Scientist: The target is the phosphocarrier protein HPr from Paenibacillaceae: MLTKTFTIQNPTGLHARPATLFVQKATSFPCEVNVIKGTKKINGKSIMGLMTLGAKLGEQITLEITGEQAEQAMEELGKLLMSVHG

The starting design is a 94-residue minibinder: SSGVTADDVEEAAEILREIARETIKDNDASEEEIEELREEAKKLPKLLKSFYEKGKDKEKIRTVIEVIKEAKENDGDDVEDLKILLRLLEKDLQ

Predicted structure:
């Protein structure tokens, strides 16, 4: 299990386009991807889960990744979360 | 508030049609891409209405409606982005 915390850099947060890109990338990996904000934990491969998380500019979220290719998934998904425009 | 009404489902359908119309108007997309978006924009409201009438998964219905409203507020997607969003919502709903 890998865990890493990121601060949202998108001015509009994790809205439709950044969320869609994240879900598509997460789904390309065989590992389990969970996204945590505060007490909420959602499936990173679920668009409804990700968008209901309500992650806004400057908020911290934690990726929890388990399984095959977890390191590569953490690197690529982390890049998306740190990107201003996804 | 977890309540979902028939009016909420109809409002979401109207909002989605408006978003799709504006996205098509403001984008340089192929006829095929436009038609695919139009079909997705019809399909999702039908699924929402079906789930609502069956009394199934009210929390999922509410969540999809919230995402549609958010998509309207965060304008800037192109035809492909909106099409993908709608397909992912359909997948999660079912």
């Amino acid at each position: 299990m890998l865990t890493k915390t990121f601060t949202i850099q998108n001015p509009t947060g994790l809205h439709a386009r950044p969320a869609t890109l994240f879900v598509q990338k997460a789904t390309s990996f065989p590992c389990e991807v969970n996204v945590i904000k505060g007490t909420k934990k959602i499936n990173g491969k679920s668009i409804m889960g990700l968008m209901t998380l309500g992650a806004k500019l400057g908020e911290q979220i934690t990726l929890e990744i388990t399984g095959e290719q977890a390191e590569q998934a953490m690197e690529e998904l982390g890049k998306l979360l740190m990107s201003v425009h996804g | 508030s977890s309540g979902v009404t028939a009016d909420d489902v109809e409002e979401a359908a109207e909002i989605l049609r408006e978003i799709a119309r504006e996205t098509i108007k403001d984008n340089d997309a192929s006829e095929e891409e436009i038609e695919e978006l139009r079909e997705e924009a019809k399909k999702l409201p039908k699924l929402l209405k079906s789930f609502y009438e069956k009394g199934k998964d009210k929390e999922k219905i509410r969540t999809v409606i919230e995402v549609i409203k958010e998509a309207k507020e965060n304008d800037g997607d192109d035809v492909e982005d909106l099409k993908i969003l709608l397909r992912l919502l359909e997948k999660d709903l079912q």

Where do they meet?

Colleague: Every structure and binding outcome here comes from computation, not measurement. The binder's helices 3 and 4 cover a hydrophobic patch around target V23, I47, M48 and M51, bordered by H15, R17, T20 and Q24. Binder D81 forms a salt bridge with target R17, while binder D92 hydrogen-bonds to target S46 and the backbone of I47 and M48.

Scientist: Call the best binder at each point the parent sequence. Is the edit K46D expected to enhance or reduce affinity?

Colleague: It is expected to do neither. Neither side chain makes lasting target contact from this spot on helix 2, so the charge reversal probably goes unfelt. The parent sequence stays.

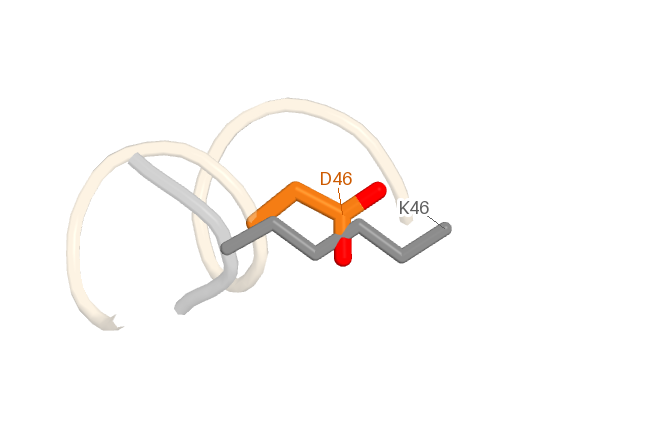
Binder edit K46D, old side chain gray and new orange, with no target residue (blue in close-ups) near enough to draw. Each close-up shows one of several predicted models, with close polar atoms joined by dashes; some don't hold up in repeat predictions, and the text doesn't count them.

Scientist: With K25R, V64A, R87K and L89M, should we expect improvement?

Colleague: Yes, improvement is predicted, and all four carry forward. Binder A64 mostly withdraws from target M48, while binder position 89 switches from target I47 to M48. Binder V67 and L93 also reach that methionine, and binder K60 leaves it. The other two edits lack steady contact. Repacking around target M48 may explain the gain, but no edit is isolated.

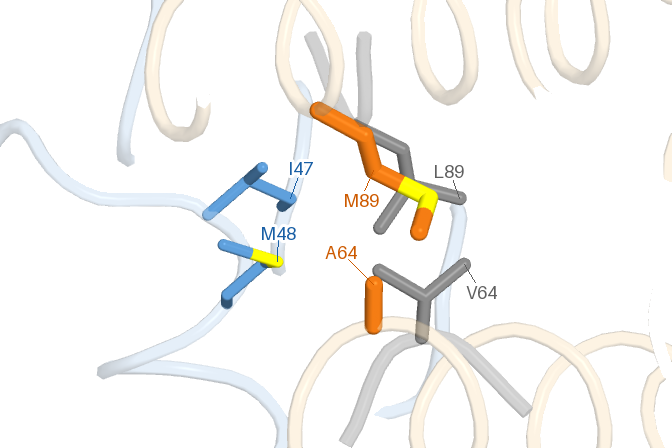
Binder edits L89M and V64A with target I47 and M48.

Scientist: Is V67L with L93T better, worse or a tie?

Colleague: Much worse, by prediction. In the parent sequence both positions touch target M48, and binder V67 also meets target M51. The variant cannot be placed reliably, so crowding by leucine and lost hydrophobic surface with threonine are only possibilities.

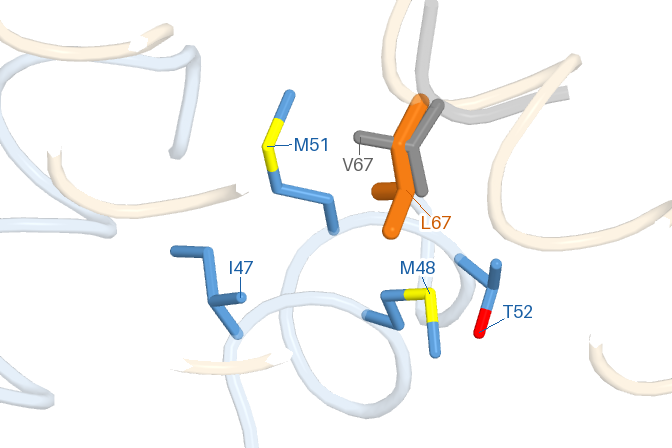
Binder edit V67L, overlaid on the earlier pose, with target I47, M48, M51 and T52.

Scientist: Should D81E with L88W raise or lower affinity?

Colleague: It is expected to lower it sharply. Binder D81 pairs with target R17, and binder L88 nestles against target T20, V23 and I47. No dependable arrangement emerges afterward. Tryptophan may be too bulky there, though the longer acid could contribute.

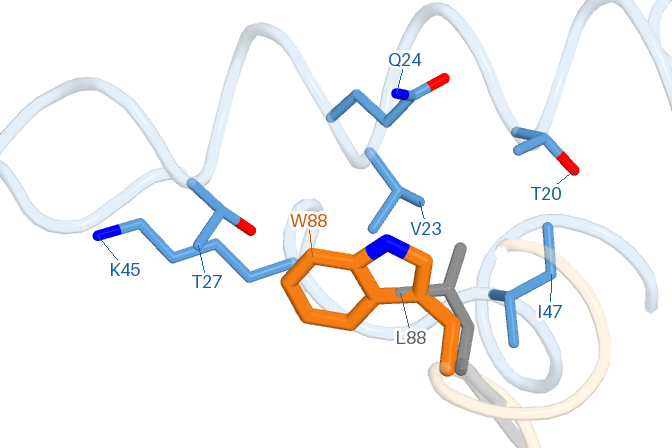
Binder edit L88W with target T20, V23, Q24 and I47.

Scientist: Would G76W with I84Y improve the binder?

Colleague: No, expect a decline. Binder W76 gives the loop new contacts with target A16 and R17, and binder Y84 keeps isoleucine's partners, target T20 and Q24. Binder D77 gains a salt bridge to target R17, but binder D81 and L88 lose packing against target R17 and T20, respectively. Those losses may outweigh the additions.

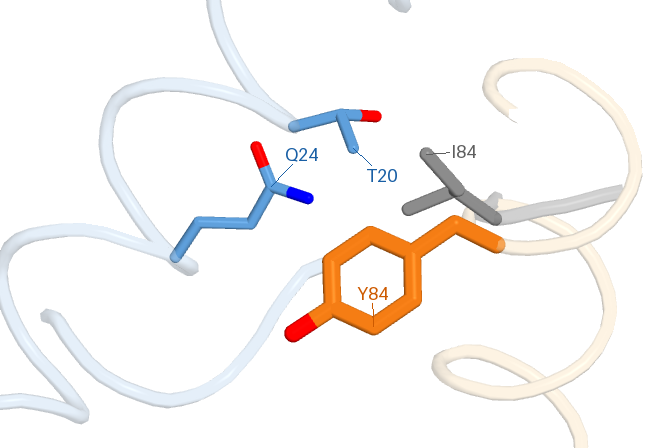
Binder edit I84Y with target T20 and Q24.

Scientist: How would you tag the trial combining G76D, D78E, L88V and D92K?

Colleague: Far worse in the prediction, with no trustworthy placement. Of the binder's two loop positions, only 78 previously grazes the target, at R17. Valine shortens binder L88, and lysine cannot accept the backbone hydrogen bonds that binder D92 does. Both are plausible causes, neither isolated.

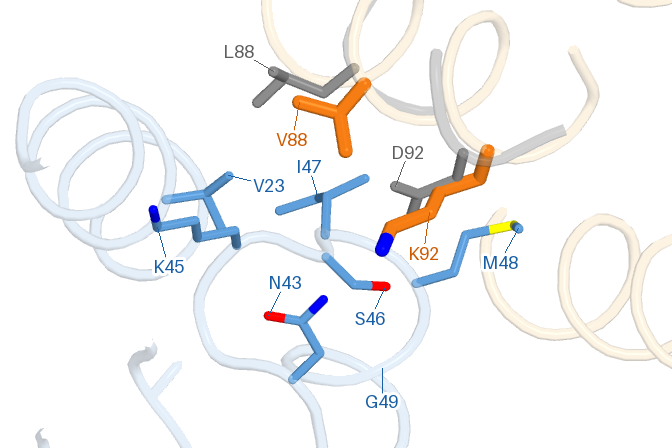
Binder edits D92K and L88V, overlaid on the earlier pose, with target V23, S46, I47 and M48.

Scientist: Is D81T alone likely to strengthen or weaken binding?

Colleague: Neither, as modelled, so it isn't kept. Threonine gives up the salt bridge but still rests against target R17, and binder E70 loses contact with target M51. That salt bridge appears dispensable.

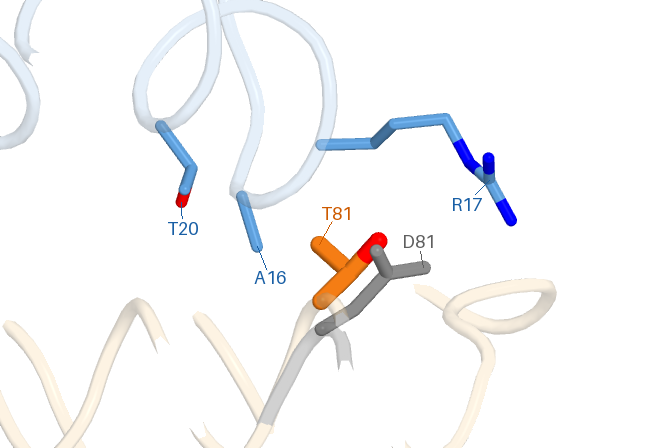
Binder edit D81T with target A16, R17 and T20.

Scientist: Should we expect a gain from N74M, D78S, L85M and L88I?

Colleague: No, expect a steep decline. Beforehand, binder N74 touches target H15, binder D78 brushes target R17, and both leucines meet target T20 and I47. The variant's placement is too uncertain to explain it. Every trial changing binder L88 so far fares badly, though always alongside other edits.

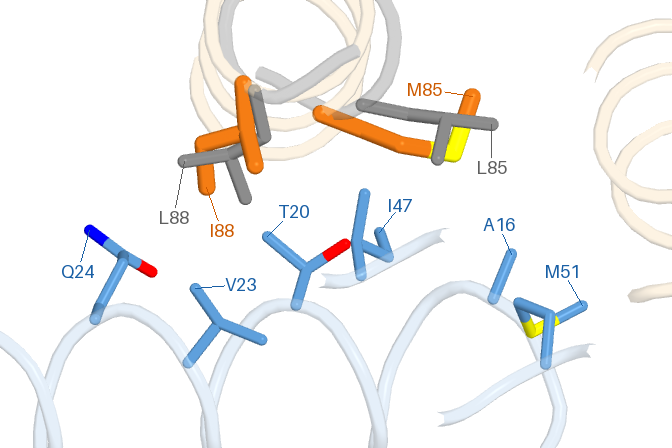
Binder edits L88I and L85M with target T20, V23, I47 and M51.

Scientist: Better, worse or tie for L85F?

Colleague: Predicted better, and it enters the parent sequence. Leucine touches target T20 and I47, whereas phenylalanine spans target I47 and M51. Binder M89 gains target I47, while binder L93 leaves target M48. The larger ring probably fills this hydrophobic patch more completely.

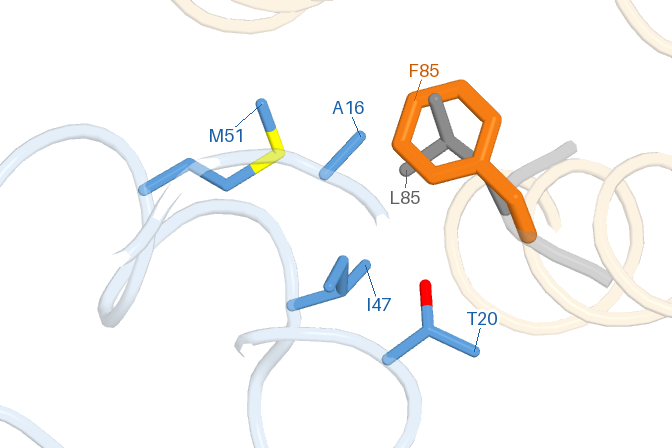
Binder edit L85F with target A16, T20, I47 and M51.

Scientist: Is V67H expected to enhance or reduce affinity?

Colleague: It is expected to reduce it greatly. Histidine keeps valine's contacts from helix 3 to target M48 and M51, adding hydrogen bonds to target T52 and the M48 backbone. The contacts alone don't explain the drop. Burying a larger, polar ring may cost more than those bonds repay.

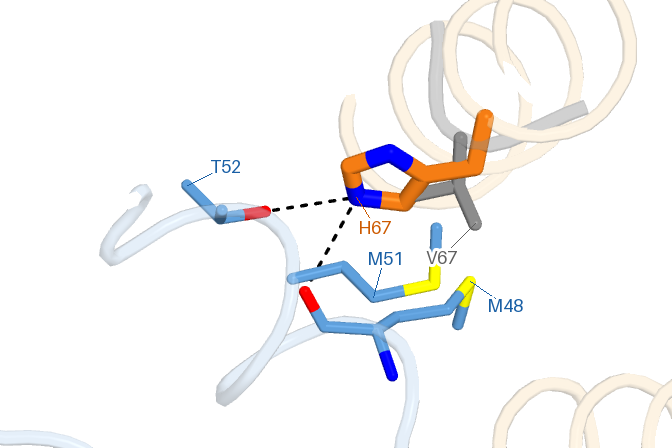
Binder edit V67H with target M48, M51 and T52.

Scientist: If we introduce I84G and F85I, should the binder improve?

Colleague: No, a decline is predicted. Glycine abandons target T20 and Q24, and isoleucine only skims target A16 and T20 instead of covering I47 and M51. Binder N74 and M89 also lose packing, although binder L93 regains target M48. Smaller side chains probably leave gaps, and glycine may loosen helix 4.

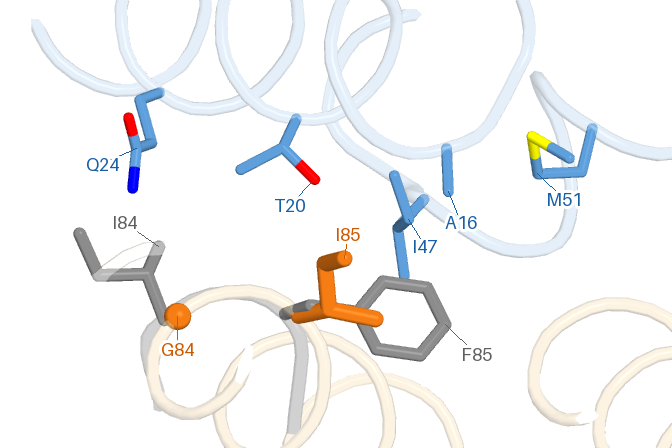
Binder edits F85I and I84G with target A16, T20, Q24, I47 and M51.

Scientist: Which tag fits D81T with K91R?

Colleague: Better, as computed, and both are kept. Binder T81 trades the salt bridge for a hydrogen bond to target R17 and packing against R17 and T20, while binder D78 takes over the charge pairing. Where binder K91 grazes target T27, arginine hydrogen-bonds to the backbone of target K45. The earlier D81T tie points toward K91R, but the parent sequence has since changed, so credit remains uncertain.

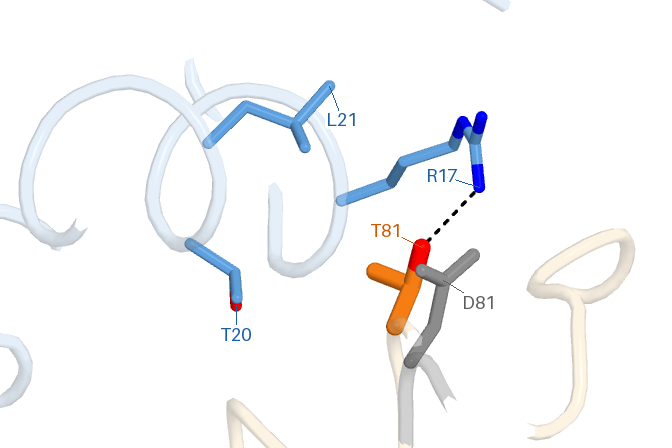
Binder edit D81T with target R17, T20 and L21.

Scientist: Would F85L now raise or lower affinity?

Colleague: Predicted affinity falls steeply. Phenylalanine here touches target T20, I47 and M51, while leucine retains only I47. Binder D78 and T81 also lose their polar bonds to target R17, suggesting that the ring helps seat neighboring residues.

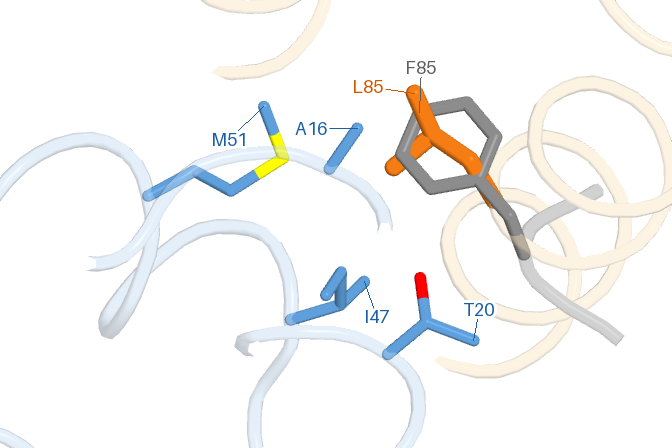
Binder edit F85L with target A16, T20, I47 and M51.

Scientist: Should N74D bring an improvement?

Colleague: No, expect no meaningful change, so asparagine stays. Aspartate still touches target H15 but exchanges the hydrogen bond there for bonds to the backbone of target A16 and R17, plus packing against A16. The two arrangements seem comparable.

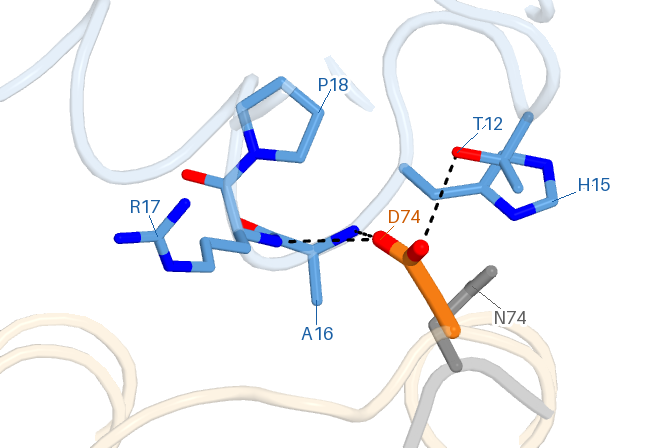
Binder edit N74D with target H15, A16 and R17.

Scientist: Are N27S, D75P and D77L together better, worse or tied?

Colleague: Better in the prediction, and all three carry forward. Binder D77 touches only target R17, whereas leucine also covers target A16, plausibly suiting alanine's methyl group and arginine's hydrocarbon stem. Binder positions 27 and 75 have no persistent contact before or after, though proline might stiffen the loop. Their contributions can't be separated.

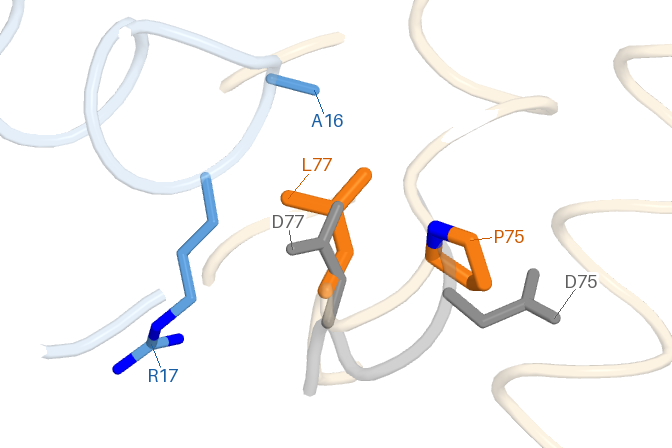
Binder edits D77L and D75P with target A16 and R17.

Scientist: Should I19V, R62A and F85L strengthen or weaken binding?

Colleague: They are expected to weaken it substantially. The first two positions stay off the interface. Binder position 85 loses target T20, and binder M89 loses target I47 and M48, making the missing ring the likely cause.

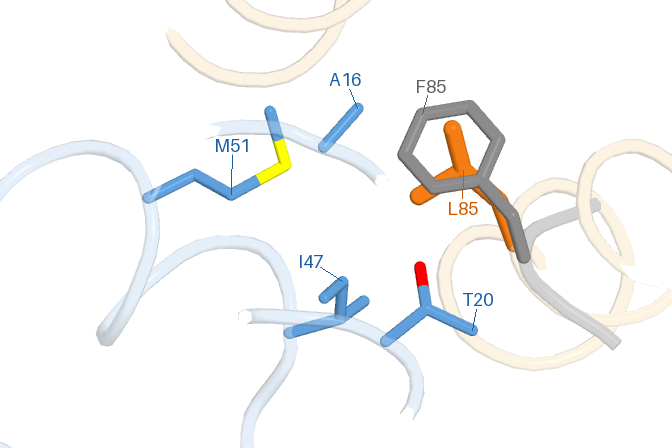
Binder edit F85L with target A16, T20, I47 and M51.

Scientist: Would F85L by itself improve this parent sequence?

Colleague: No, expect a large decline. Leucine again keeps target I47 but loses T20, and binder M89 comes away from target I47. This edit is enough without the other two.

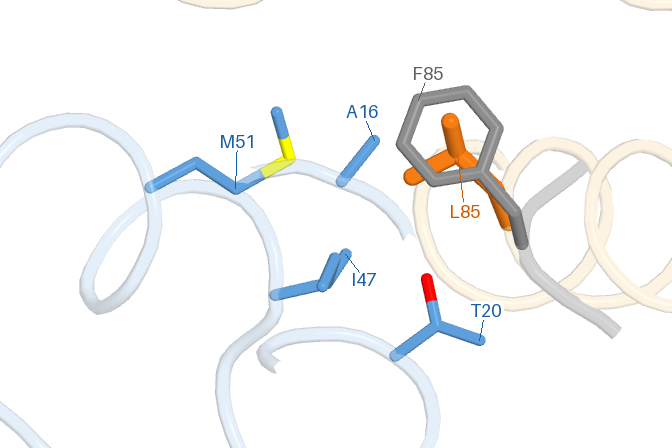
Binder edit F85L with target A16, T20, I47 and M51.

Scientist: And the tag for E80R?

Colleague: A predicted tie, so it isn't adopted. Although on helix 4, neither side chain steadily engages the target, which probably explains the indifference to charge.

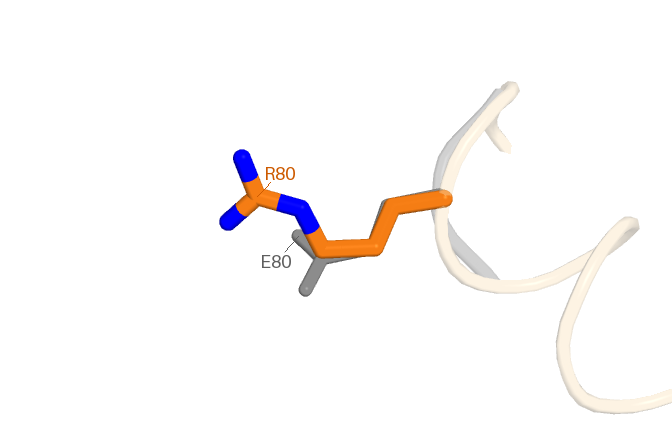
Binder edit E80R, with no target residue near enough to draw.

Scientist: Which design comes out best overall?

Colleague: The one carrying K25R, N27S, V64A, D75P, D77L, D81T, L85F, R87K, L89M and K91R. It has a confidently modelled interface and is predicted to be far better than the start: SSGVTADDVEEAAEILREIARETIRDSDASEEEIEELREEAKKLPKLLKSFYEKGKDKEKIRTAIEVIKEAKENPGLDVETLKIFLKLMERDLQ

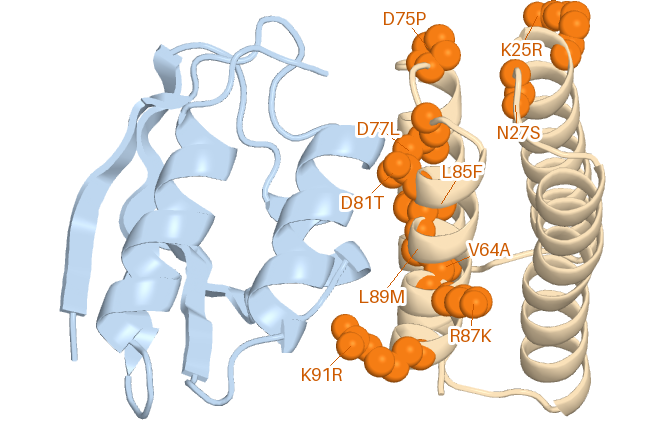
The final complex, target pale blue and binder pale orange, with side chains that differ from the start as orange spheres.

Scientist: So what does this target want from a binder?

Colleague: The predictions favor closely fitted hydrophobic cover over target T20, V23, I47, M48 and M51. Binder F85 has the clearest support, alongside compact V67 and, less directly, I84, L88 and M89. Around that core, the favored design places binder L77 against target A16 and R17, binder T81 against target T20, and binder N74 by target H15, where aspartate serves about equally. Binder R91 donates hydrogen bonds to target T27 and the K45 backbone, while binder D92 accepts them from target S46 through M48.

The predictions disfavor leucine at binder position 85 and histidine at 67. Combined edits also caution against replacing binder I84, L88 or D92. Extra hydrogen bonds or salt bridges appear to be no substitute for a core that fits.